# A minibinder for a sulphate transporter/antisigma-factor antagonist

Our binder covers a mostly helical surface on a Modestobacter protein annotated as a sulphate transporter/antisigma-factor antagonist. Small and hydrophobic residues form its floor, with arginines around it.

The target: MAVTCPVGPGGRPTGAEPVPRLLTDPVDASGPRTSQVTVGRQLVAGRAAEIHSVVDEALRTDPAVLRLRLHEVELFDAAGVGLLLRLQAQARRQGTDLVCSGPPRRLVAVLHRTGAVHLLTVVA

The 63-residue starting binder: MSRRERFREIRREFLRYLRRYARENGRAFDDPETFRKMEGLLSILMRLFAESEDEEFFEEFAA

In silico complex, binder last:
């Protein structure tokens, strides 16, 4: 079943991109070469192929770090969480560190309660 | 049987899949049947979690 992630009382941020997309800009902080993918609003079975395709493209440049930005996620299901684990394994096999950034509180809670958090790198 | 006990039982089985995933460097989930079984367990956990989140869980995490 899909889990809805409440956004604050004012609703969702205006202008947020709803679809998975690759960000080609370098990370501002000094550090390893990083590719970034923003997942969009739905981390669910119906978006899994599209998200995976964007991540495949991001990994083609062989980055040291792939930052998977989850701050726009408003809906997720078990397939979406499972996808995070698949992407983690895919990145690790080519030597890329996958970092999941900005997950909503309900996704963080699910990751902790199920134990899946121990296989991921999750940051604010 | 309580929902908390059922959650713990399903979580134990799910964690067996996660440990296999970690031990095999993620390859366990390349098998579609294995991934589907893990996903099914996770779906059950998320449903049970959502039920507790509606009443008790929010207070534990909202603080």
């Amino acid at each position: 079943m899909a889990v809805t992630c409440p956004v604050g009382p004012g609703g969702r941020p205006t202008g947020a991109e709803p679809v998975p997309r690759l960000l080609t800009d370098p990370v501002d902080a000094s550090g390893p070469r990083t590719s970034q993918v923003t997942v969009g609003r739905q981390l669910v079975a119906g978006r899994a192929a599209e998200i995976h395709s964007v991540v495949d493209e991001a990994l083609r440049t062989d980055p040291a770090v792939l930052r998977l930005r989850l701050h726009e996620v408003e809906l997720f299901d078990a397939a979406g969480v499972g996808l995070l684990l698949r992407l983690q394994a895919q990145a690790r096999r080519q030597g890329t560190d996958l970092v999941c950034s900005g997950p909503p509180r309900r996704l963080v809670a699910v990751l902790h309660r199920t134990g899946a958090v121990h296989l991921l790198t999750v940051v604010a | 049987m309580s929902r908390r006990e059922r959650f713990r039982e399903i979580r134990r089985e799910f964690l067996r899949y996660l440990r296999r995933y970690a031990r095999e460097n993620g390859r366990a989930f390349d098998d579609p049947e294995t991934f589907r079984k893990m996903e099914g367990l996770l779906s059950i956990l998320m449903r049970l979690f959502a039920e507790s989140e509606d009443e008790e869980f929010f207070e534990e995490f909202a603080a």

Every structure and binding outcome here is computed, with no measured affinity behind it. We compare each mutant with the working design, the best so far. Mutated residues are the binder's, and the partners they touch are the target's.

## p.Leu15Met/p.Glu39Asp

Leu15, in helix 1, grazes Thr114 and Gly115. Glu39, in helix 2, rests on Ala78 and Ala79 and hydrogen-bonds to the latter's backbone.

What this pair produces is far weaker predicted binding. No reliable pose emerges. Aspartate may bring its charge too close to the alanines, though either mutation could be responsible.

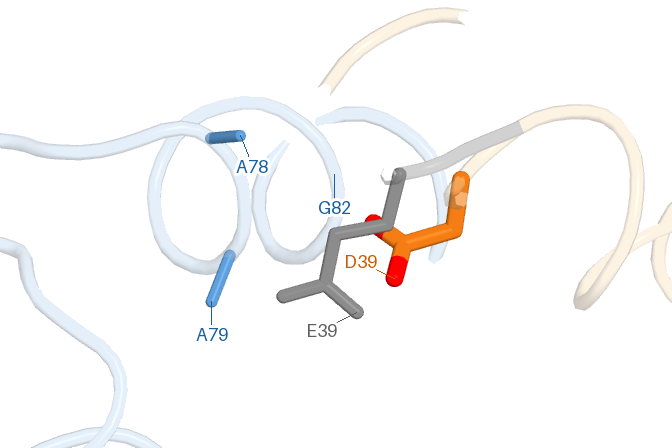
p.Glu39Asp beside Ala78 and Ala79, with the old side chain gray, the new one orange and target residues blue. Here and below, any dashes link polar atoms that lie close in one sampled model; the text counts only contacts that most of the models share.

## p.Arg11Lys/p.Phe14Gln

In helix 1, Arg11 hydrogen-bonds to the Arg113 backbone, and both it and Phe14 lie against Thr114.

Modelled affinity, versus the working design, is much lower. The binder finds no convincing placement, perhaps because polar glutamine replaces a hydrophobic contact.

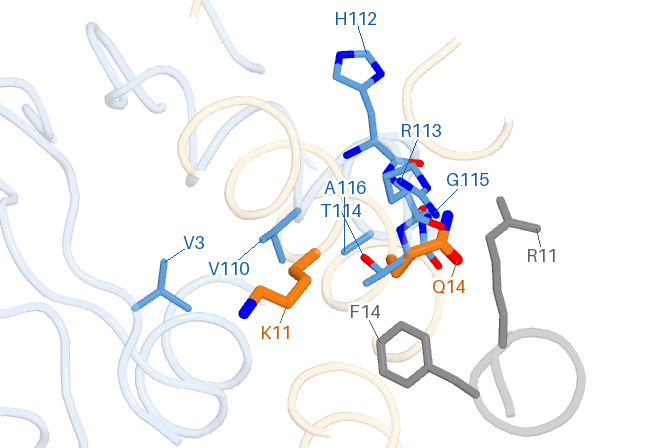
p.Arg11Lys/p.Phe14Gln, overlaid on the earlier pose, near Arg113 and Thr114.

## p.Tyr21Arg/p.Glu53Met

Tyr21, in helix 1, touches Leu85, Ala89 and Leu119 and hydrogen-bonds to the first two backbones. Glu53, in a loop, salt-bridges to Arg106.

Next to the working design, this mutant is predicted to bind far worse. Neither new residue holds a contact, although Leu15 gains Gly115. Added positive charge probably suits this arginine-rich surface poorly.

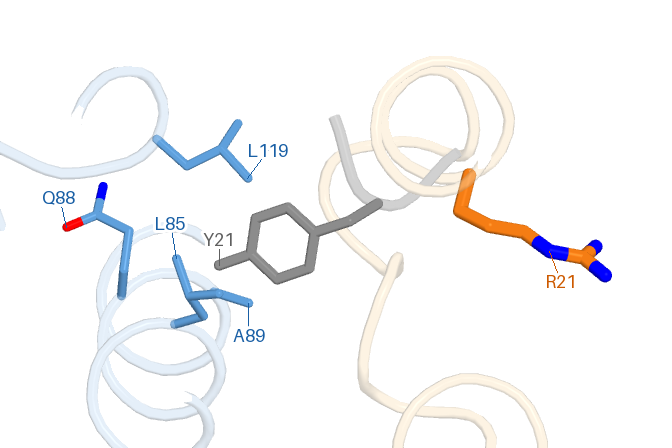
p.Tyr21Arg with Leu85, Ala89 and Leu119.

## p.Ala22Glu/p.Phe35Met

Ala22, in helix 1, brushes Leu119, while Phe35, in helix 2, covers Gly82 and Arg86.

In the calculation, this mutant performs on par with the working design, which stays. Glu22 meets Leu119 and Met35 keeps both partners, suggesting that a flexible hydrophobe can replace the ring.

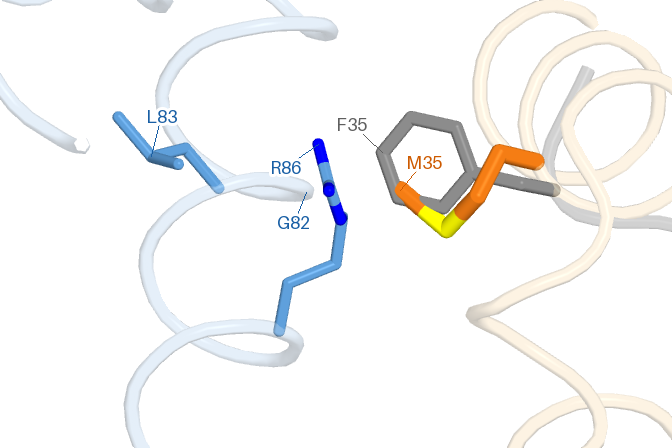
p.Phe35Met against Gly82 and Arg86.

## p.Phe7Gln/p.Tyr21Val/p.Arg47Val

Phe7, in helix 1, leans on Arg113. Tyr21 spans Leu85, Ala89 and Leu119, and Arg47, in helix 2, skims Met1.

Here the result is a much looser predicted binder, with no dependable pose. Removing two aromatic contacts together may cost too much packing.

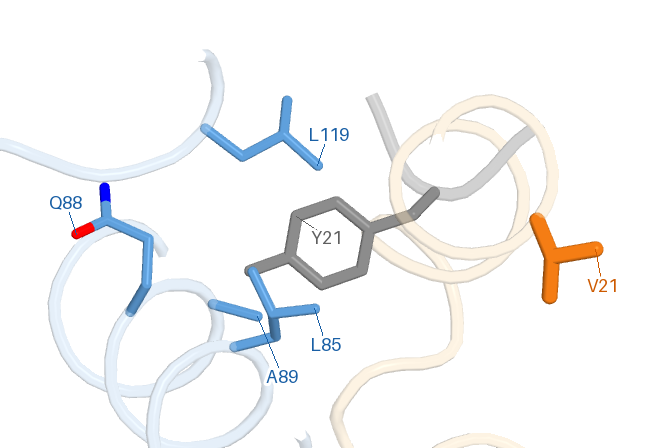
p.Tyr21Val, overlaid on the earlier pose, near Leu85, Ala89 and Leu119.

## p.Leu18Phe/p.Phe49Leu/p.Glu53Lys

Leu18, in helix 1, contacts Ala116 and Leu119. Phe49, in helix 2, covers Ala109, Val110 and Arg113, and Glu53 pairs with Arg106.

These mutations produce weaker predicted binding. Phe18 keeps only Leu119, Leu49 only Arg113, and the charge reversal breaks the salt bridge. The binder shifts, gaining contacts elsewhere but pulling Tyr21 off Leu85, possibly to accommodate the larger Phe18.

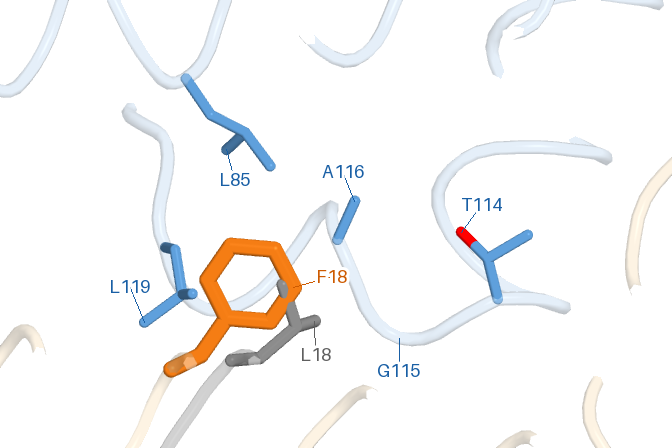
p.Leu18Phe near Ala116 and Leu119.

## p.Glu39Trp/p.Ser52Asp

Glu39 sits against Ala78 and Ala79, while Ser52, in a loop, has no lasting partner.

Computed affinity is far lower than the working design's, and the pose is uncertain. Tryptophan is plausibly too bulky for such a close approach to the target's helix.

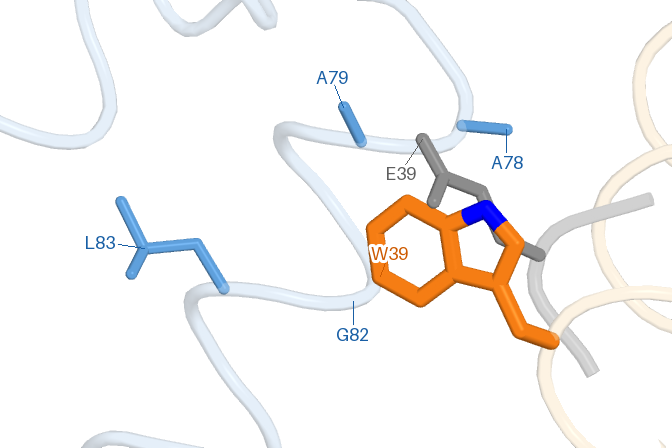
p.Glu39Trp beside Ala78, Ala79 and Gly82.

## p.Phe14Leu/p.Asn25Asp

Phe14 lies on Thr114, and Asn25, in the loop after helix 1, touches Arg92.

This mutant is predicted to bind better and becomes the working design. Leu14 retains Thr114, and Asp25 forms a salt bridge with Arg92. Elsewhere, Phe61 gains Arg113 and Leu45 loosens from Thr114. The charge pair is an attractive explanation, but we cannot separate it from the smaller hydrophobe.

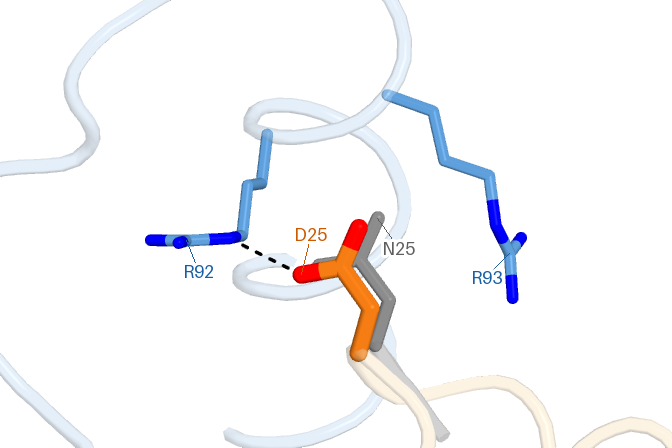
p.Asn25Asp with Arg92 and Arg93.

## p.Phe7Glu/p.Ser43Lys/p.Phe49Ser

Phe7 now only grazes Arg113, and Ser43, in helix 2, brushes Met1 and Ala78. Phe49 covers Ala109, Val110 and Arg113.

The mutant performs worse in the model. Glu7 stays marginal, Lys43 reaches Ala78, and Ser49 keeps only Arg113. Leu45 regains Thr114, while Phe61 loses Arg113. Uncovering hydrophobic Val110 is one likely cost.

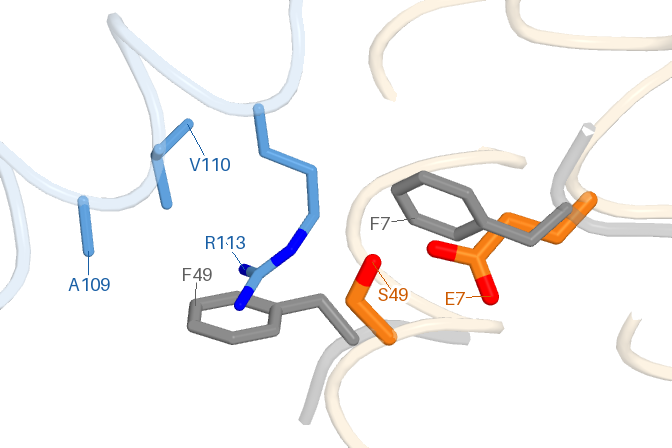
p.Phe7Glu/p.Phe49Ser near Ala109, Val110 and Arg113.

## p.Arg11Gln/p.Phe29Met/p.Leu45Glu

Arg11 packs against Arg113 and bonds to its backbone. Phe29, in a loop, rests on Leu85, and Leu45, in helix 2, skims Thr114.

We get a far looser predicted binder. Gln11 keeps the hydrogen bond, Met29 touches Leu85 and Arg86, and Glu45 presses on Thr114. The Glu39 hydrogen bond and Phe61 contact disappear. Partly burying the new charge at 45 may be expensive.

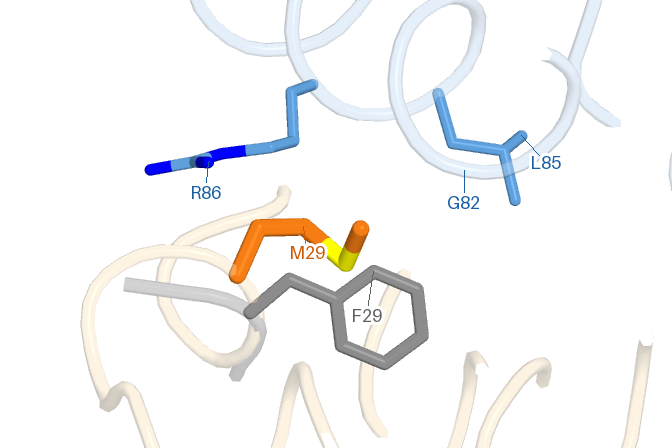
p.Phe29Met beside Leu85 and Arg86.

## p.Tyr21Gln/p.Phe35Asp/p.Arg47Leu

Tyr21 lies across Leu85, Ala89 and Leu119, Phe35 covers Gly82 and Arg86, and Arg47 brushes Met1.

The outcome is much weaker predicted binding, without a credible pose. Two rings give way to smaller polar groups, probably leaving the hydrophobic floor poorly covered.

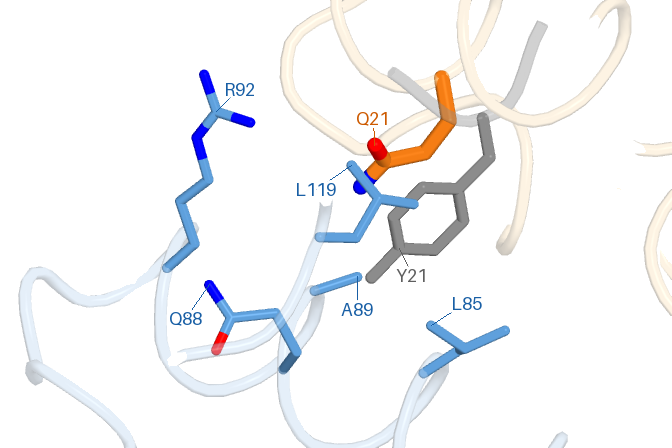
p.Tyr21Gln near Leu85, Ala89 and Leu119.

## p.Leu42Met/p.Phe58Met

Leu42, in helix 2, nestles among Ala78, Val81 and Thr114. Phe58, in helix 3, touches Ala109 and Arg113.

Predicted affinity is similar, so the working design stands. Met42 keeps all three partners, as we might expect of a similarly sized hydrophobe. Positions 58 and 61 lose their contacts, apparently at little cost.

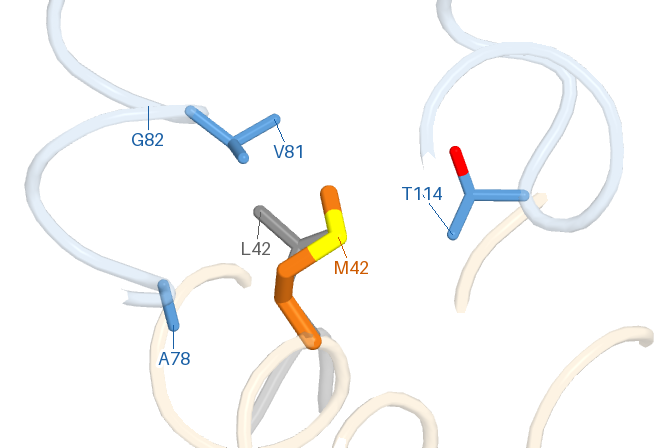
p.Leu42Met among Ala78, Val81 and Thr114.

## p.Arg11His/p.Glu39Val

Arg11 bonds to the Arg113 backbone, and Glu39 to that of Ala79, while also touching Ala78.

Next to the working design, this mutant is predicted to bind better, so we carry it forward. His11 only grazes Arg113 and Thr114, and Val39 contacts both alanines without a hydrogen bond. Contacts alone don't explain the gain. Compact, uncharged valine may suit the alanines, and histidine may ease repulsion from Arg113.

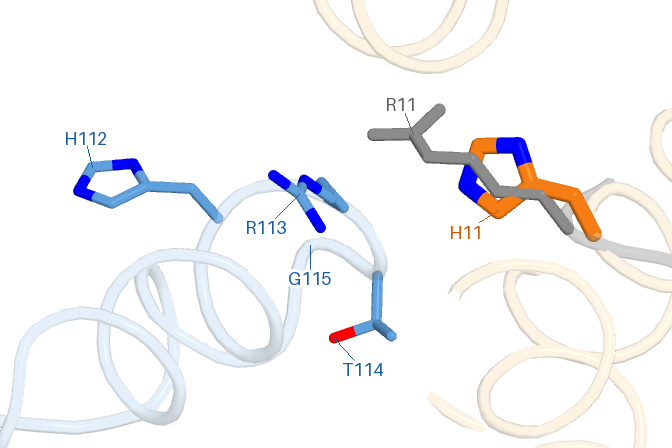
p.Arg11His near Arg113 and Thr114.

## p.Tyr21Glu/p.Met46Leu

Tyr21 bonds to the Leu85 backbone and touches Leu85, Ala89 and Leu119. Met46, in helix 2, contacts Phe76, Asp77, Ala78 and Val110.

The mutant is modelled as on par with the working design, which we keep. Glu21 retains only Leu119, and Leu46 trades Phe76 for Val3. Leu18 gains Gly115 and Met38 gains Leu85, while Phe58 leaves Arg113. So tyrosine is replaceable here, perhaps because neighbours compensate or nearby arginines favor glutamate.

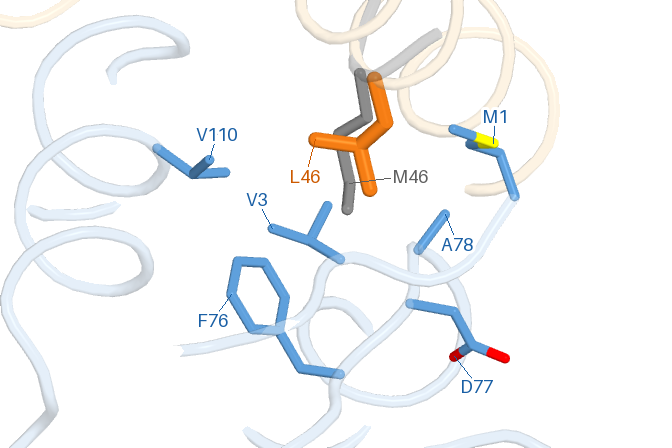
p.Met46Leu with Val3, Phe76, Asp77, Ala78 and Val110.

## p.Leu15Phe/p.Tyr21Phe/p.Leu42Phe

Leu15 skims Thr114, Tyr21 bonds to the Leu85 backbone, and Leu42 fits among Ala78, Val81 and Thr114.

This is a much looser binder by prediction. Phe15 has no stable partner, Phe21 keeps its packing without the hydrogen bond, and Phe42 adds Leu85 and Ala116. Since the Glu21 mutant tolerates losing that bond, crowding at 42 seems a likelier cause, despite the extra contacts.

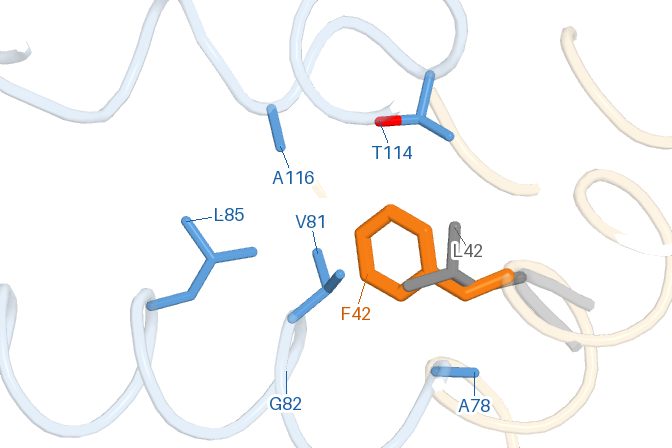
p.Leu42Phe among Ala78, Val81, Leu85, Thr114 and Ala116.

## p.Phe35Tyr/p.Phe49Met/p.Glu59Asp

Phe35 covers Gly82 and Arg86, and Phe49 now touches Val110, Arg113 and Thr114. Glu59, in helix 3, has no steady partner.

What these mutations produce is tighter predicted binding, and we adopt them. Tyr35 keeps its packing and hydrogen-bonds to the Leu83 backbone. Met49 holds Val110 and Arg113, Asp59 salt-bridges to Arg113, and Val39 loses Ala79. Both new polar interactions may help, though neither is tested alone.

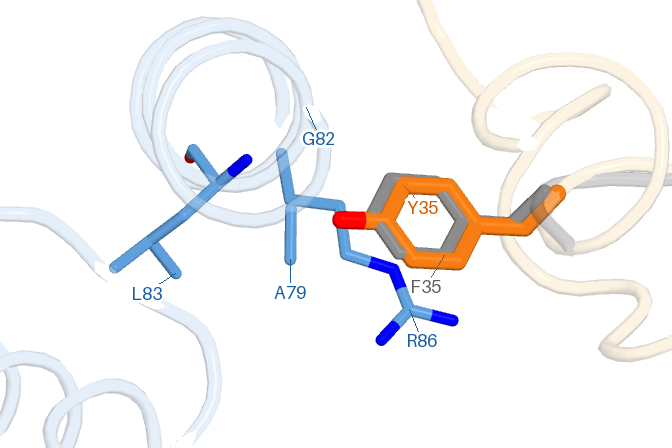
p.Phe35Tyr with Gly82, Leu83 and Arg86.

## What this target wants

The best design carries p.Arg11His/p.Phe14Leu/p.Asn25Asp/p.Phe35Tyr/p.Glu39Val/p.Phe49Met/p.Glu59Asp. It is predicted to bind far better than the start, with a confidently modelled interface.

Its sequence: MSRRERFREIHRELLRYLRRYAREDGRAFDDPETYRKMVGLLSILMRLMAESEDEEFFDEFAA

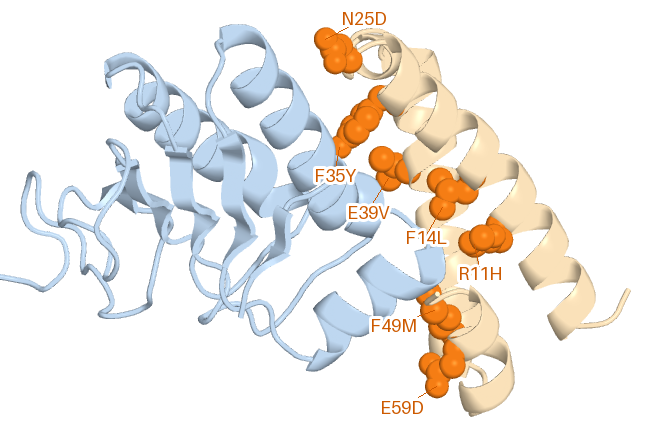
The whole final complex, with the target pale blue, the binder pale orange and side chains that differ from the start as orange spheres.

The predictions favor moderately sized hydrophobes over the floor: binder Leu14 on Thr114, Leu18 on Leu119, Val39 on Ala78, and leucine or methionine at 42 and 46, against Val81 and Val110. Met49 also covers Val110, which leucine and serine there fail to hold.

They favor side chains that both pack and bond to the target's backbone: Tyr35 with Leu83, Tyr21 with Leu85 and Ala89, and, in the final model, His11 with Arg113. Around the edge they favor acids, with binder Asp25 facing Arg92, Asp30 facing Arg93, and Glu55 and Asp59 facing Arg113.

They disfavor mutants with large rings at 18, 39 or 42, polar residues at 14, 45 or 49, or added positive charge at 21 or 53. Because every mutation comes with others, these preferences remain inferences.